# A nanobody against the UPF0235 protein Atc_2609

The surface covered by this binder was a patch of β-strands and adjoining loops on Atc_2609, a UPF0235 protein from Acidithiobacillus. The binder was a nanobody, a single antibody domain with three variable loops, CDR1 to CDR3. All structures and binding outcomes described here were computed, and none was measured.

Target sequence: MQTPWRPSGSAAGTLTVQVQPGARDDCVVGYHGDALKIRLRARAVDGAANAALLSFLARRLDLGPGQVVLRHGTHSRRKVLVLSELCSHQRQLLDLLLSQSAPVEPHDHRHRPKP

Starting nanobody: QVKLEESGGGLVQAGGSLRLSCAASGSISRILIIGWFRQAPGKEREFVADILWDDGDPYYADSVKGRFTIYRDNYKNTVYLQMNSLKPEDTAVYYCNAQRLGTGEKYWGQGTQVTVSS

Structure prediction before any mutation:
Amino acid sequence: MQTPWRPSGSAAGTLTVQVQPGARDDCVVGYHGDALKIRLRARAVDGAANAALLSFLARRLDLGPGQVVLRHGTHSRRKVLVLSELCSHQRQLLDLLLSQSAPVEPHDHRHRPKP
Amino acid sequence: QVKLEESGGGLVQAGGSLRLSCAASGSISRILIIGWFRQAPGKEREFVADILWDDGDPYYADSVKGRFTIYRDNYKNTVYLQMNSLKPEDTAVYYCNAQRLGTGEKYWGQGTQVTVSS
């Protein structure tokens, strides 16, 4: 229960995000509880951070129009998004983002290739 | 366009139950998310619950989790909000809301009054 992504079939699901607006850079920071923590340069006023969040994720995950929608958290730093109609490439980008952002195991030899 | 029509509101004693209905008509194939908001007098409108139109995945506000259940009838274009263990603080006008695929445009019903007496 500590994953930001909750799938709904193979091509859709909800992504929980914790937004830090007014930051120096747009980037994914890691997990914040069951949320993906994202810093955004945009300020948290009049929907600017919401639009920046949707644009940031669309670019990061190669999403087309309407594939990411704000479900909840219009006026909250904790936001719930719906991703829909994901192709296999977009799903792979999402899986990579989630794995790269997850807390690191104490001993991680799964990333050690063998010649 | 999508038209939303709420029903099922009324007066109920604390601890009681009500079921709200929201009938959707019009361009319903464009609905992505449908659910409920509420607004008590003098307060801002707040989220209650919603459901993804296609697969029925629900999401609840913390204040109603475990007491309210949202679900869709696959044979009718109707979403229900089952409200159990009602409290006086649940008193509000309840609005059905739908959000459009692609644009995120929101459609609102006229509202139905729920009054919970102590």

Residues are numbered sequentially along each chain, without an antibody numbering scheme. Every replacement was made in the binder, on the best design so far, called the baseline. The first baseline was the starting nanobody, which could not be placed on the target with confidence.

## The CDR1 and CDR2 side chains

The first design changed Asp57 to Phe in CDR2, where the aspartate had no reliable contacts to describe. Scoring placed it below the baseline in predicted binding. Its position on the target remained uncertain, so the loss could not be traced to any interaction.

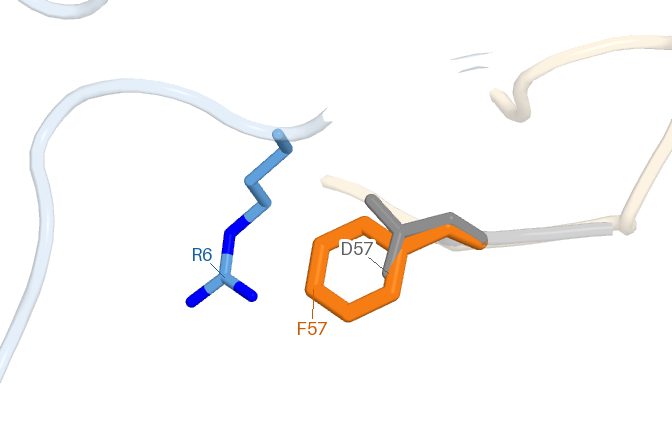
Asp57 to Phe near target Arg6, with the old binder laid onto the new pose; in close-ups the old side chain is gray, the new one orange and target residues blue. Here and below, any dashes link polar atoms that lie close in one sampled model; the description keeps to bonds found in a majority of the models.

Asp50 to Asn, also in CDR2, removed the charge from another aspartate with no known partner. This was predicted to weaken binding. Since the shape hardly changed, the charge may have mattered, although the model was again too uncertain to show how.

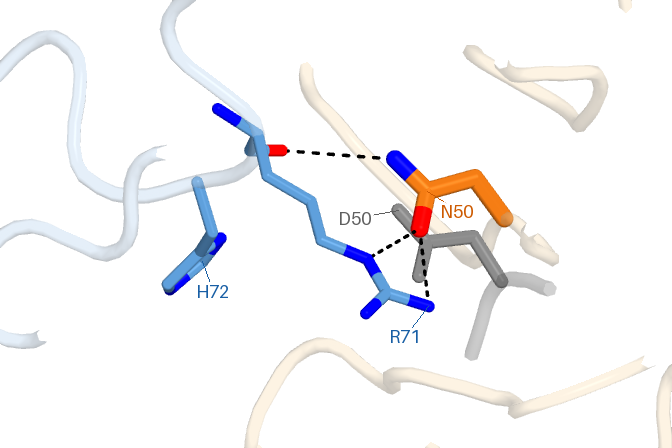
Asp50 to Asn, with target Arg71 and His72.

Asp57 to His put a polar ring in place of the aspartate, whose contacts were still undefined. Predicted affinity decreased, and no dependable binding geometry emerged. Both rings tried here had removed a negative charge and added bulk, and either effect could have been responsible.

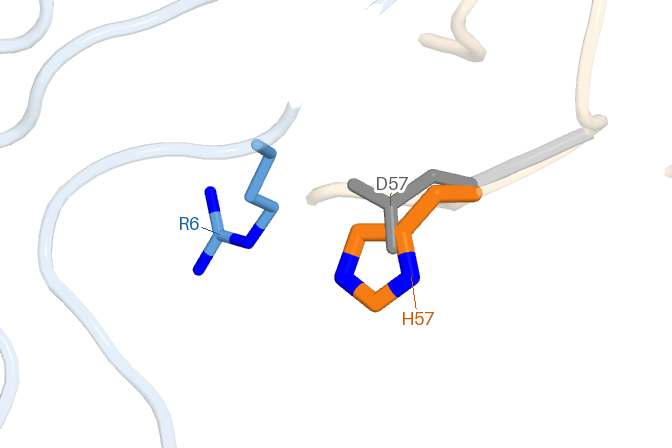
Asp57 to His near target Arg6, with the old binder laid onto the new pose.

In CDR1, Ile33 to Ala trimmed a branched side chain, likewise without established contacts, to a methyl group. Scoring suggested poorer binding. Lost hydrophobic surface was a possible cause, but the placement stayed unresolved. The starting sequence remained the baseline.

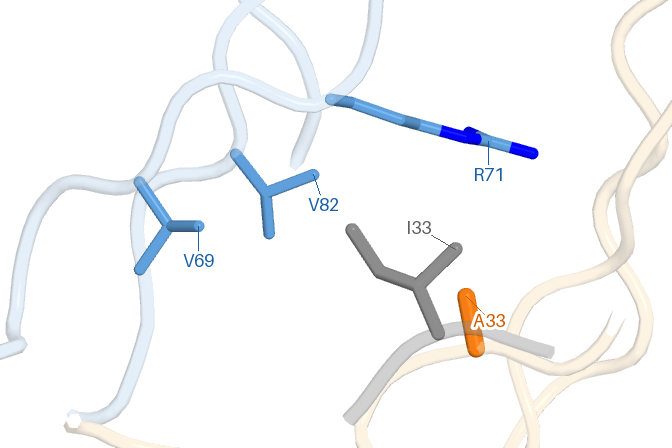
Ile33 to Ala, with target Val69, Arg71 and Val82.

## CDR3 and the edges of the site

Gly102 to Leu added a side chain in CDR3, where the glycine had no assignable contacts. The prediction placed this design above the baseline, and the replacement was carried forward. The nanobody now had a defined position, with Leu102 resting against target Gln67 and Glu85. Both have methylene groups behind their polar tips, and leucine probably covered these while also making the loop less flexible.

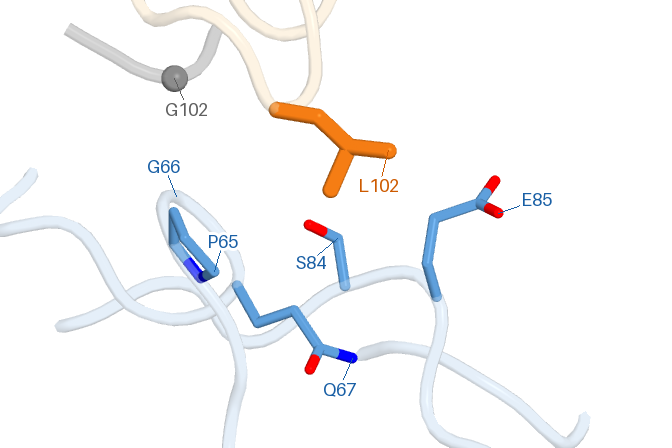
Gly102 to Leu, with target Pro65, Gly66, Gln67, Ser84 and Glu85.

Leu101 to Lys altered the neighboring residue, which lay against target Glu85. Binding was predicted to stay about the same, so Leu101 was retained. The lysine only grazed Glu85, and binder Arg30 lost its salt bridge to that glutamate. Placing a positive charge near an acid had not secured a new ion pair.

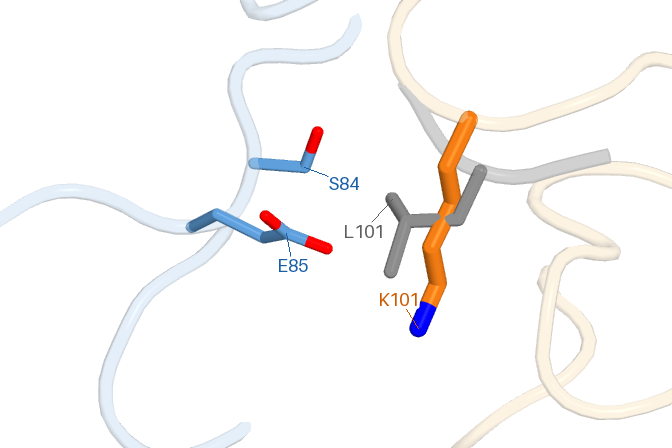
Leu101 to Lys, with target Ser84 and Glu85.

Asp54 to Ile replaced a CDR2 residue that had no consistent contact with the target. Predicted affinity increased, and this design became the baseline. Ile54 merely brushed target Ser8, too little to explain the gain. Removing an unpaired charge or altering the loop's shape may have helped.

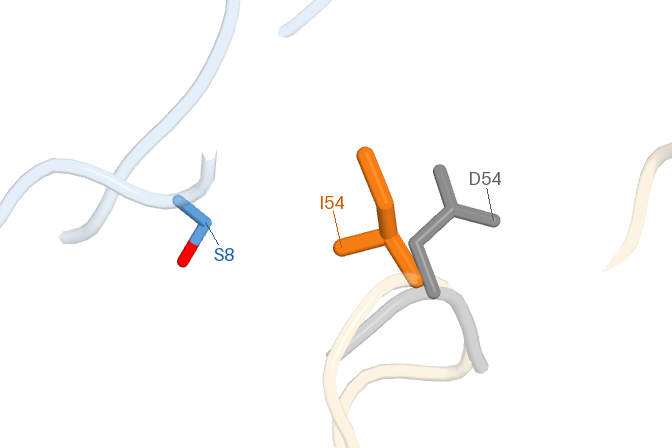
Asp54 to Ile, with target Ser8.

The next design combined Gln99 to Val with Gly104 to Leu in CDR3. The glutamine had lightly touched target Val69, while the glycine had no lasting contact. Scoring suggested better binding, and both replacements were kept. Val99 made no stable contact, whereas Leu104 settled against target Gly66 and Val69. Covering that small hydrophobic patch was a plausible benefit, but neither replacement was tested alone.

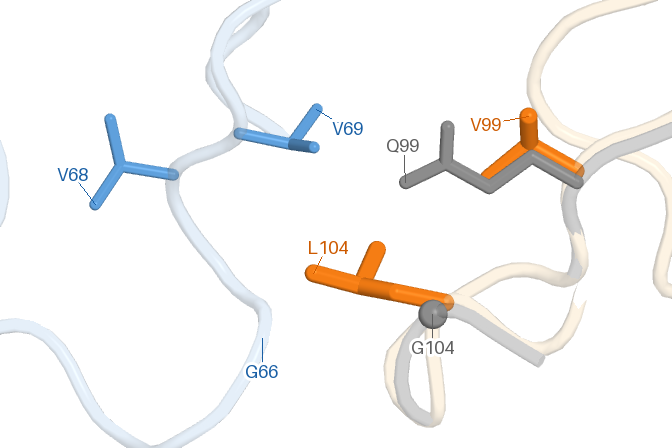
Gln99 to Val and Gly104 to Leu, with target Gly66, Val68 and Val69.

## CDR2 and the target's polar residues

Asp50 to Asn was tried again on this baseline, where the aspartate formed a salt bridge with target Arg71. Scoring placed it far below the baseline in predicted binding. Asn50 still formed a hydrogen bond to the arginine, but a neutral amide could not balance its charge. This pointed to the ion pair as the important feature, in agreement with the earlier result at this position.

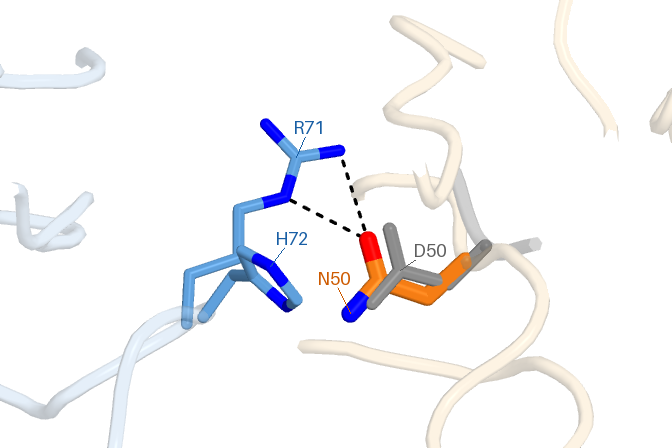
Asp50 to Asn, with target Arg71 and His72.

Ile54 to His was paired with Leu102 to Lys. The isoleucine had skimmed target Ser8, and the leucine had lain against target Gln67 and Glu85. Together they were predicted to weaken binding greatly. His54 found no steady partner, while Lys102 kept its packing on Glu85 and added a salt bridge to it, but lost Gln67. The new ion pair evidently did not offset the losses, which could have arisen at either position.

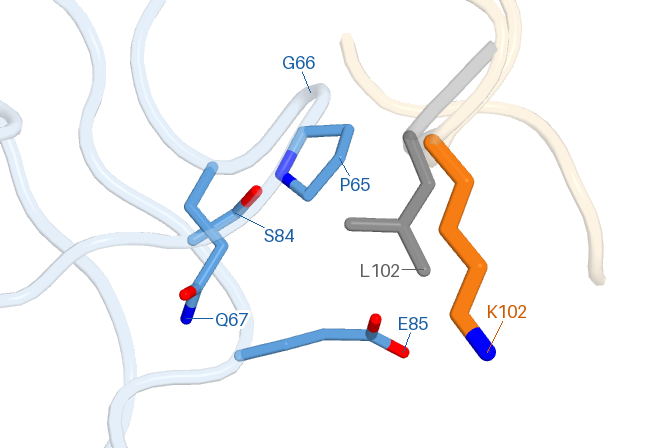
Leu102 to Lys, with target Pro65, Gly66, Gln67, Ser84 and Glu85.

Another design joined Asp55 to Asn with Tyr59 to Met, both in CDR2. Asp55 had packed against target Ser8 and hydrogen-bonded to it, while Tyr59 had covered target His72 and Val80. Predicted affinity decreased. Asn55 kept the hydrogen bond but lost the packing, and Met59 reached target Arg71 as well as His72 and Val80. A flexible methionine may have fitted less well than a flat ring, or the loss may have come from position 55.

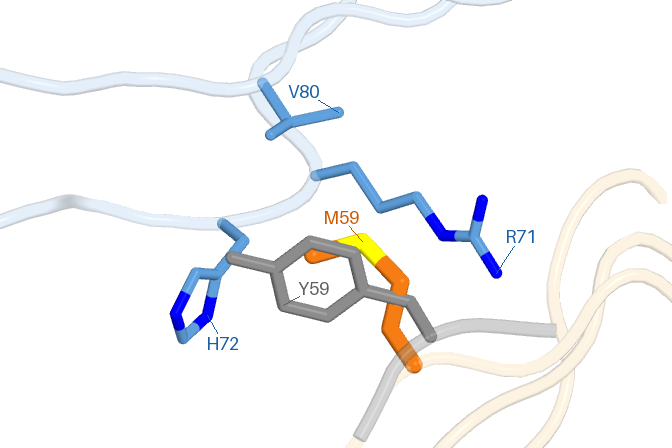
Tyr59 to Met, with target Arg71, His72 and Val80.

## The flanks of CDR3

Arg100 to Leu and Lys106 to Arg changed two CDR3 residues, neither in regular contact with the target. Scoring suggested essentially unchanged binding, and the pair was not adopted. The new side chains also stayed clear of the target, which probably explained the lack of effect.

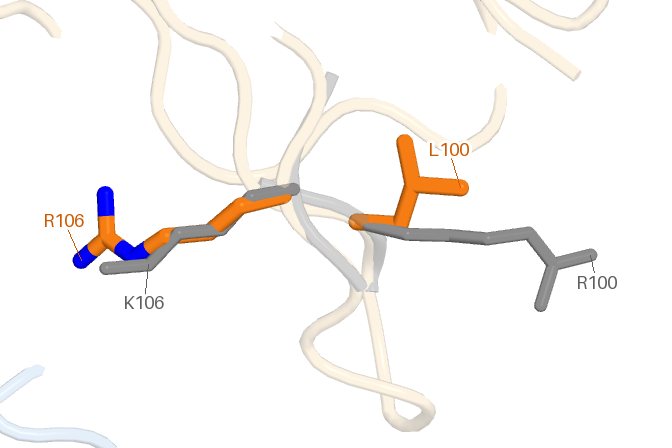
Arg100 to Leu and Lys106 to Arg, with no target residue near enough to draw.

Arg100 to Leu was then made alone, on the same noncontacting arginine. The prediction placed it about level with the baseline, which stayed as it was. Leu100 again found no partner. This made it unlikely that the previous pair had concealed two opposing effects.

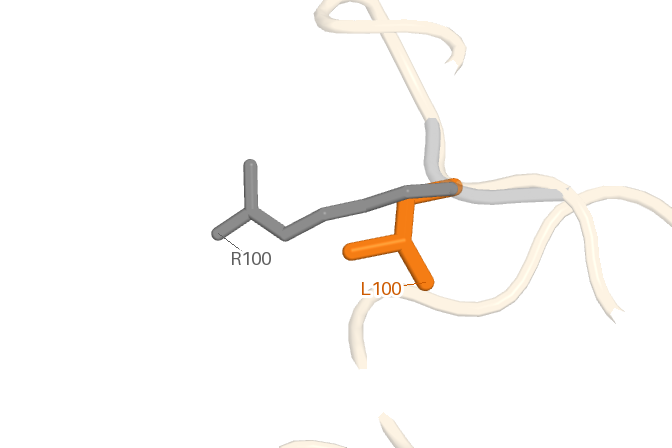
Arg100 to Leu, with no target residue near enough to draw.

## Packing across the strands and adjoining loops

Ile33 to Phe enlarged a CDR1 side chain that had rested on target Arg71. This was predicted to weaken binding severely. Phe33 touched both Arg71 and target Val82, but binder Leu32 lost Val82 and binder Leu52 lost Arg71. The ring seemed to have displaced its neighbors. With alanine also disfavored earlier, the position appeared to suit an intermediate size.

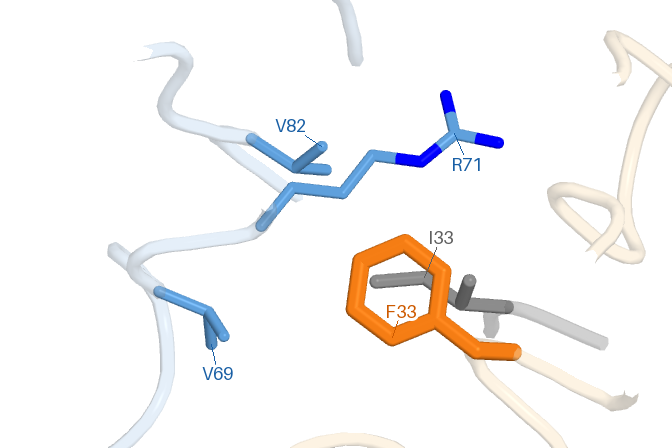
Ile33 to Phe, with target Val69, Arg71 and Val82.

Asp57 to Leu was combined with Leu102 to Arg. Asp57 had formed salt bridges with target Arg6 and Arg71, plus a backbone hydrogen bond with Arg71, and Leu102 had contacted target Gln67 and Glu85. Predicted affinity fell sharply. Leu57 only packed against Arg6, while Arg102 lay along Glu85 and formed a salt bridge with it, losing Gln67. Depriving two arginines of an acidic partner was probably costly, and fitted the earlier results at position 57, but the two replacements could not be separated.

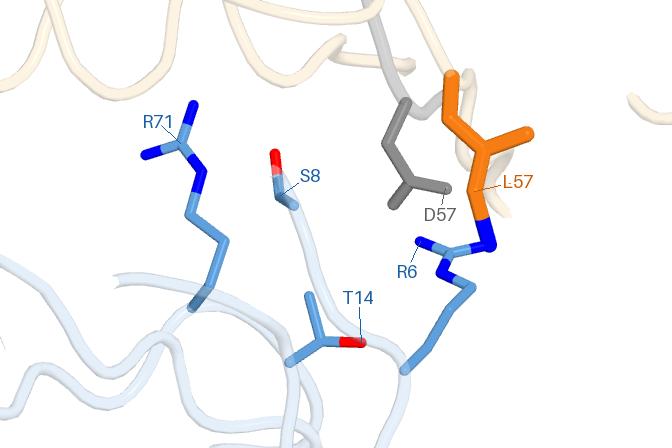
Asp57 to Leu, with target Arg6, Ser8, Thr14 and Arg71.

Leu102 to Asn changed only the leucine lying against target Gln67 and Glu85. Scoring suggested poorer binding. Asn102 made a hydrogen bond to Glu85 but gave up both packing contacts. Nonpolar coverage appeared to be worth more here than a polar bond, which must compete with water.

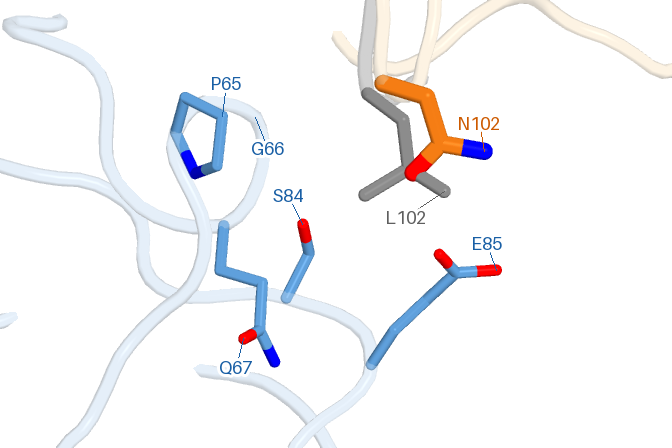
Leu102 to Asn, with target Pro65, Gly66, Gln67, Ser84 and Glu85.

Asp55 to Glu was paired with Tyr59 to Met, altering the aspartate bonded to target Ser8 and the ring over target His72 and Val80. The prediction placed this design below the baseline. Glu55 still touched Ser8 but lost the hydrogen bond, Met59 again added target Arg71 to its contacts, and binder Leu52 lost target Val82. Methionine was common to both designs that changed this pair, but position 55 changed each time too, leaving the cause open.

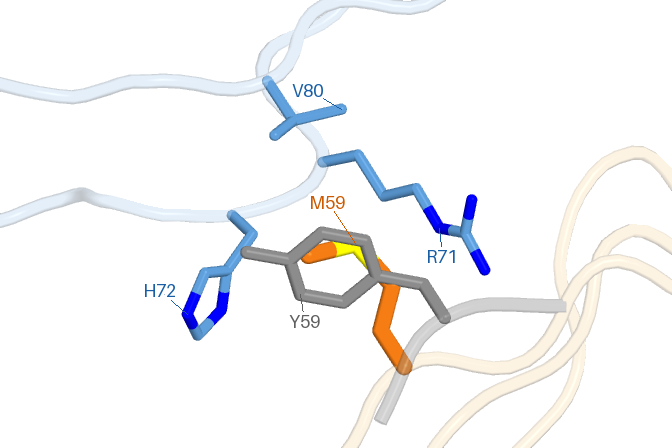
Tyr59 to Met, with target Arg71, His72 and Val80.

Leu104 to Tyr put an aromatic ring where leucine had covered target Gly66 and Val69. This was predicted to weaken binding markedly. Tyr104 kept both contacts and added hydrogen bonds to the backbone of target Gly66 and Val68, but binder Leu102 lost target Glu85 and picked up Gly66. The larger side chain may have shifted CDR3 at a cost the new bonds could not repay.

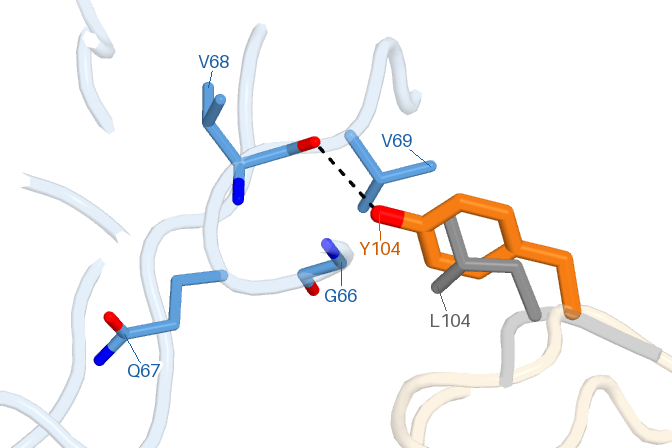
Leu104 to Tyr, with target Gly66, Gln67, Val68 and Val69.

Leu101 to Phe enlarged the other leucine resting on target Glu85. Predicted affinity decreased steeply. Phe101 kept that contact, but binder Leu102 lost it, and binder Leu32 moved from target Val82 to Val69. Since flexible lysine had been tolerated here, the likely problem was a rigid, bulky ring disturbing the surrounding packing.

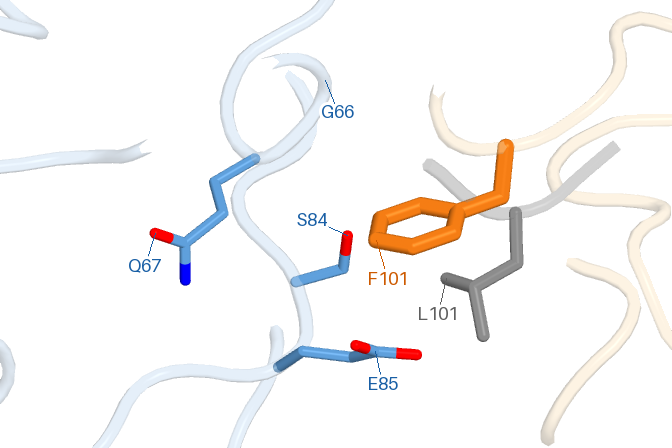
Leu101 to Phe, with target Gly66, Gln67, Ser84 and Glu85.

## What this target wants from a binder

The best design carried Asp54 to Ile, Gln99 to Val, Gly102 to Leu and Gly104 to Leu. Its predicted binding was far better than that of the starting nanobody, and its interface was modelled with confidence.

Final nanobody: QVKLEESGGGLVQAGGSLRLSCAASGSISRILIIGWFRQAPGKEREFVADILWIDGDPYYADSVKGRFTIYRDNYKNTVYLQMNSLKPEDTAVYYCNAVRLLTLEKYWGQGTQVTVSS

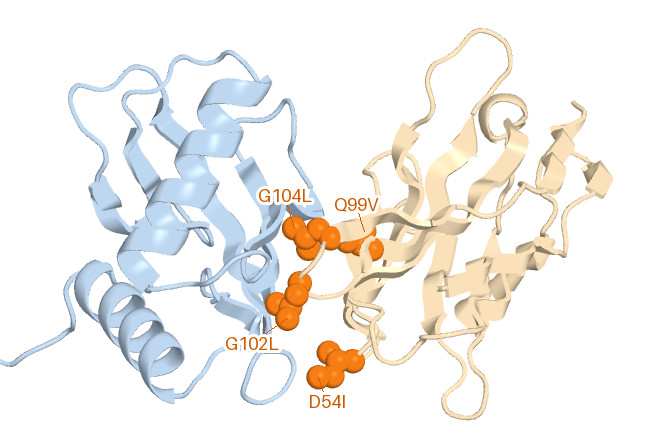
The final complex, with the target pale blue, the binder pale orange and side chains that differ from the start shown as orange spheres.

The predictions favored acidic partners for the target's arginines: binder Asp50 for Arg71, and binder Asp57 for both Arg6 and Arg71. Around them, binder Ile33 and Leu52 packed against target Arg71, and binder Leu32 and Leu52 against target Val82. Binder Tyr59 covered target His72 and Val80, with framework Phe47 also meeting His72, while binder Asp55 hydrogen-bonded to target Ser8. The case for keeping Asp55 and Tyr59 rested on paired replacements only.

In CDR3, the predictions favored medium-sized aliphatic side chains, with Leu101 on target Glu85, Leu102 on target Gln67 and Glu85, and Leu104 on target Gly66 and Val69. Isoleucine was preferred to aspartate at binder position 54 despite little direct contact, while positions 100 and 106 were indifferent to the replacements tried.

The changes to avoid, by these predictions, were neutralizing binder Asp50 or Asp57, shrinking Ile33, trading the packing of Leu102 for a polar interaction, and introducing aromatic rings at positions 33, 101 or 104. Each of those rings kept the old residue's contacts, and two added more, but all three disrupted contacts made by neighboring residues.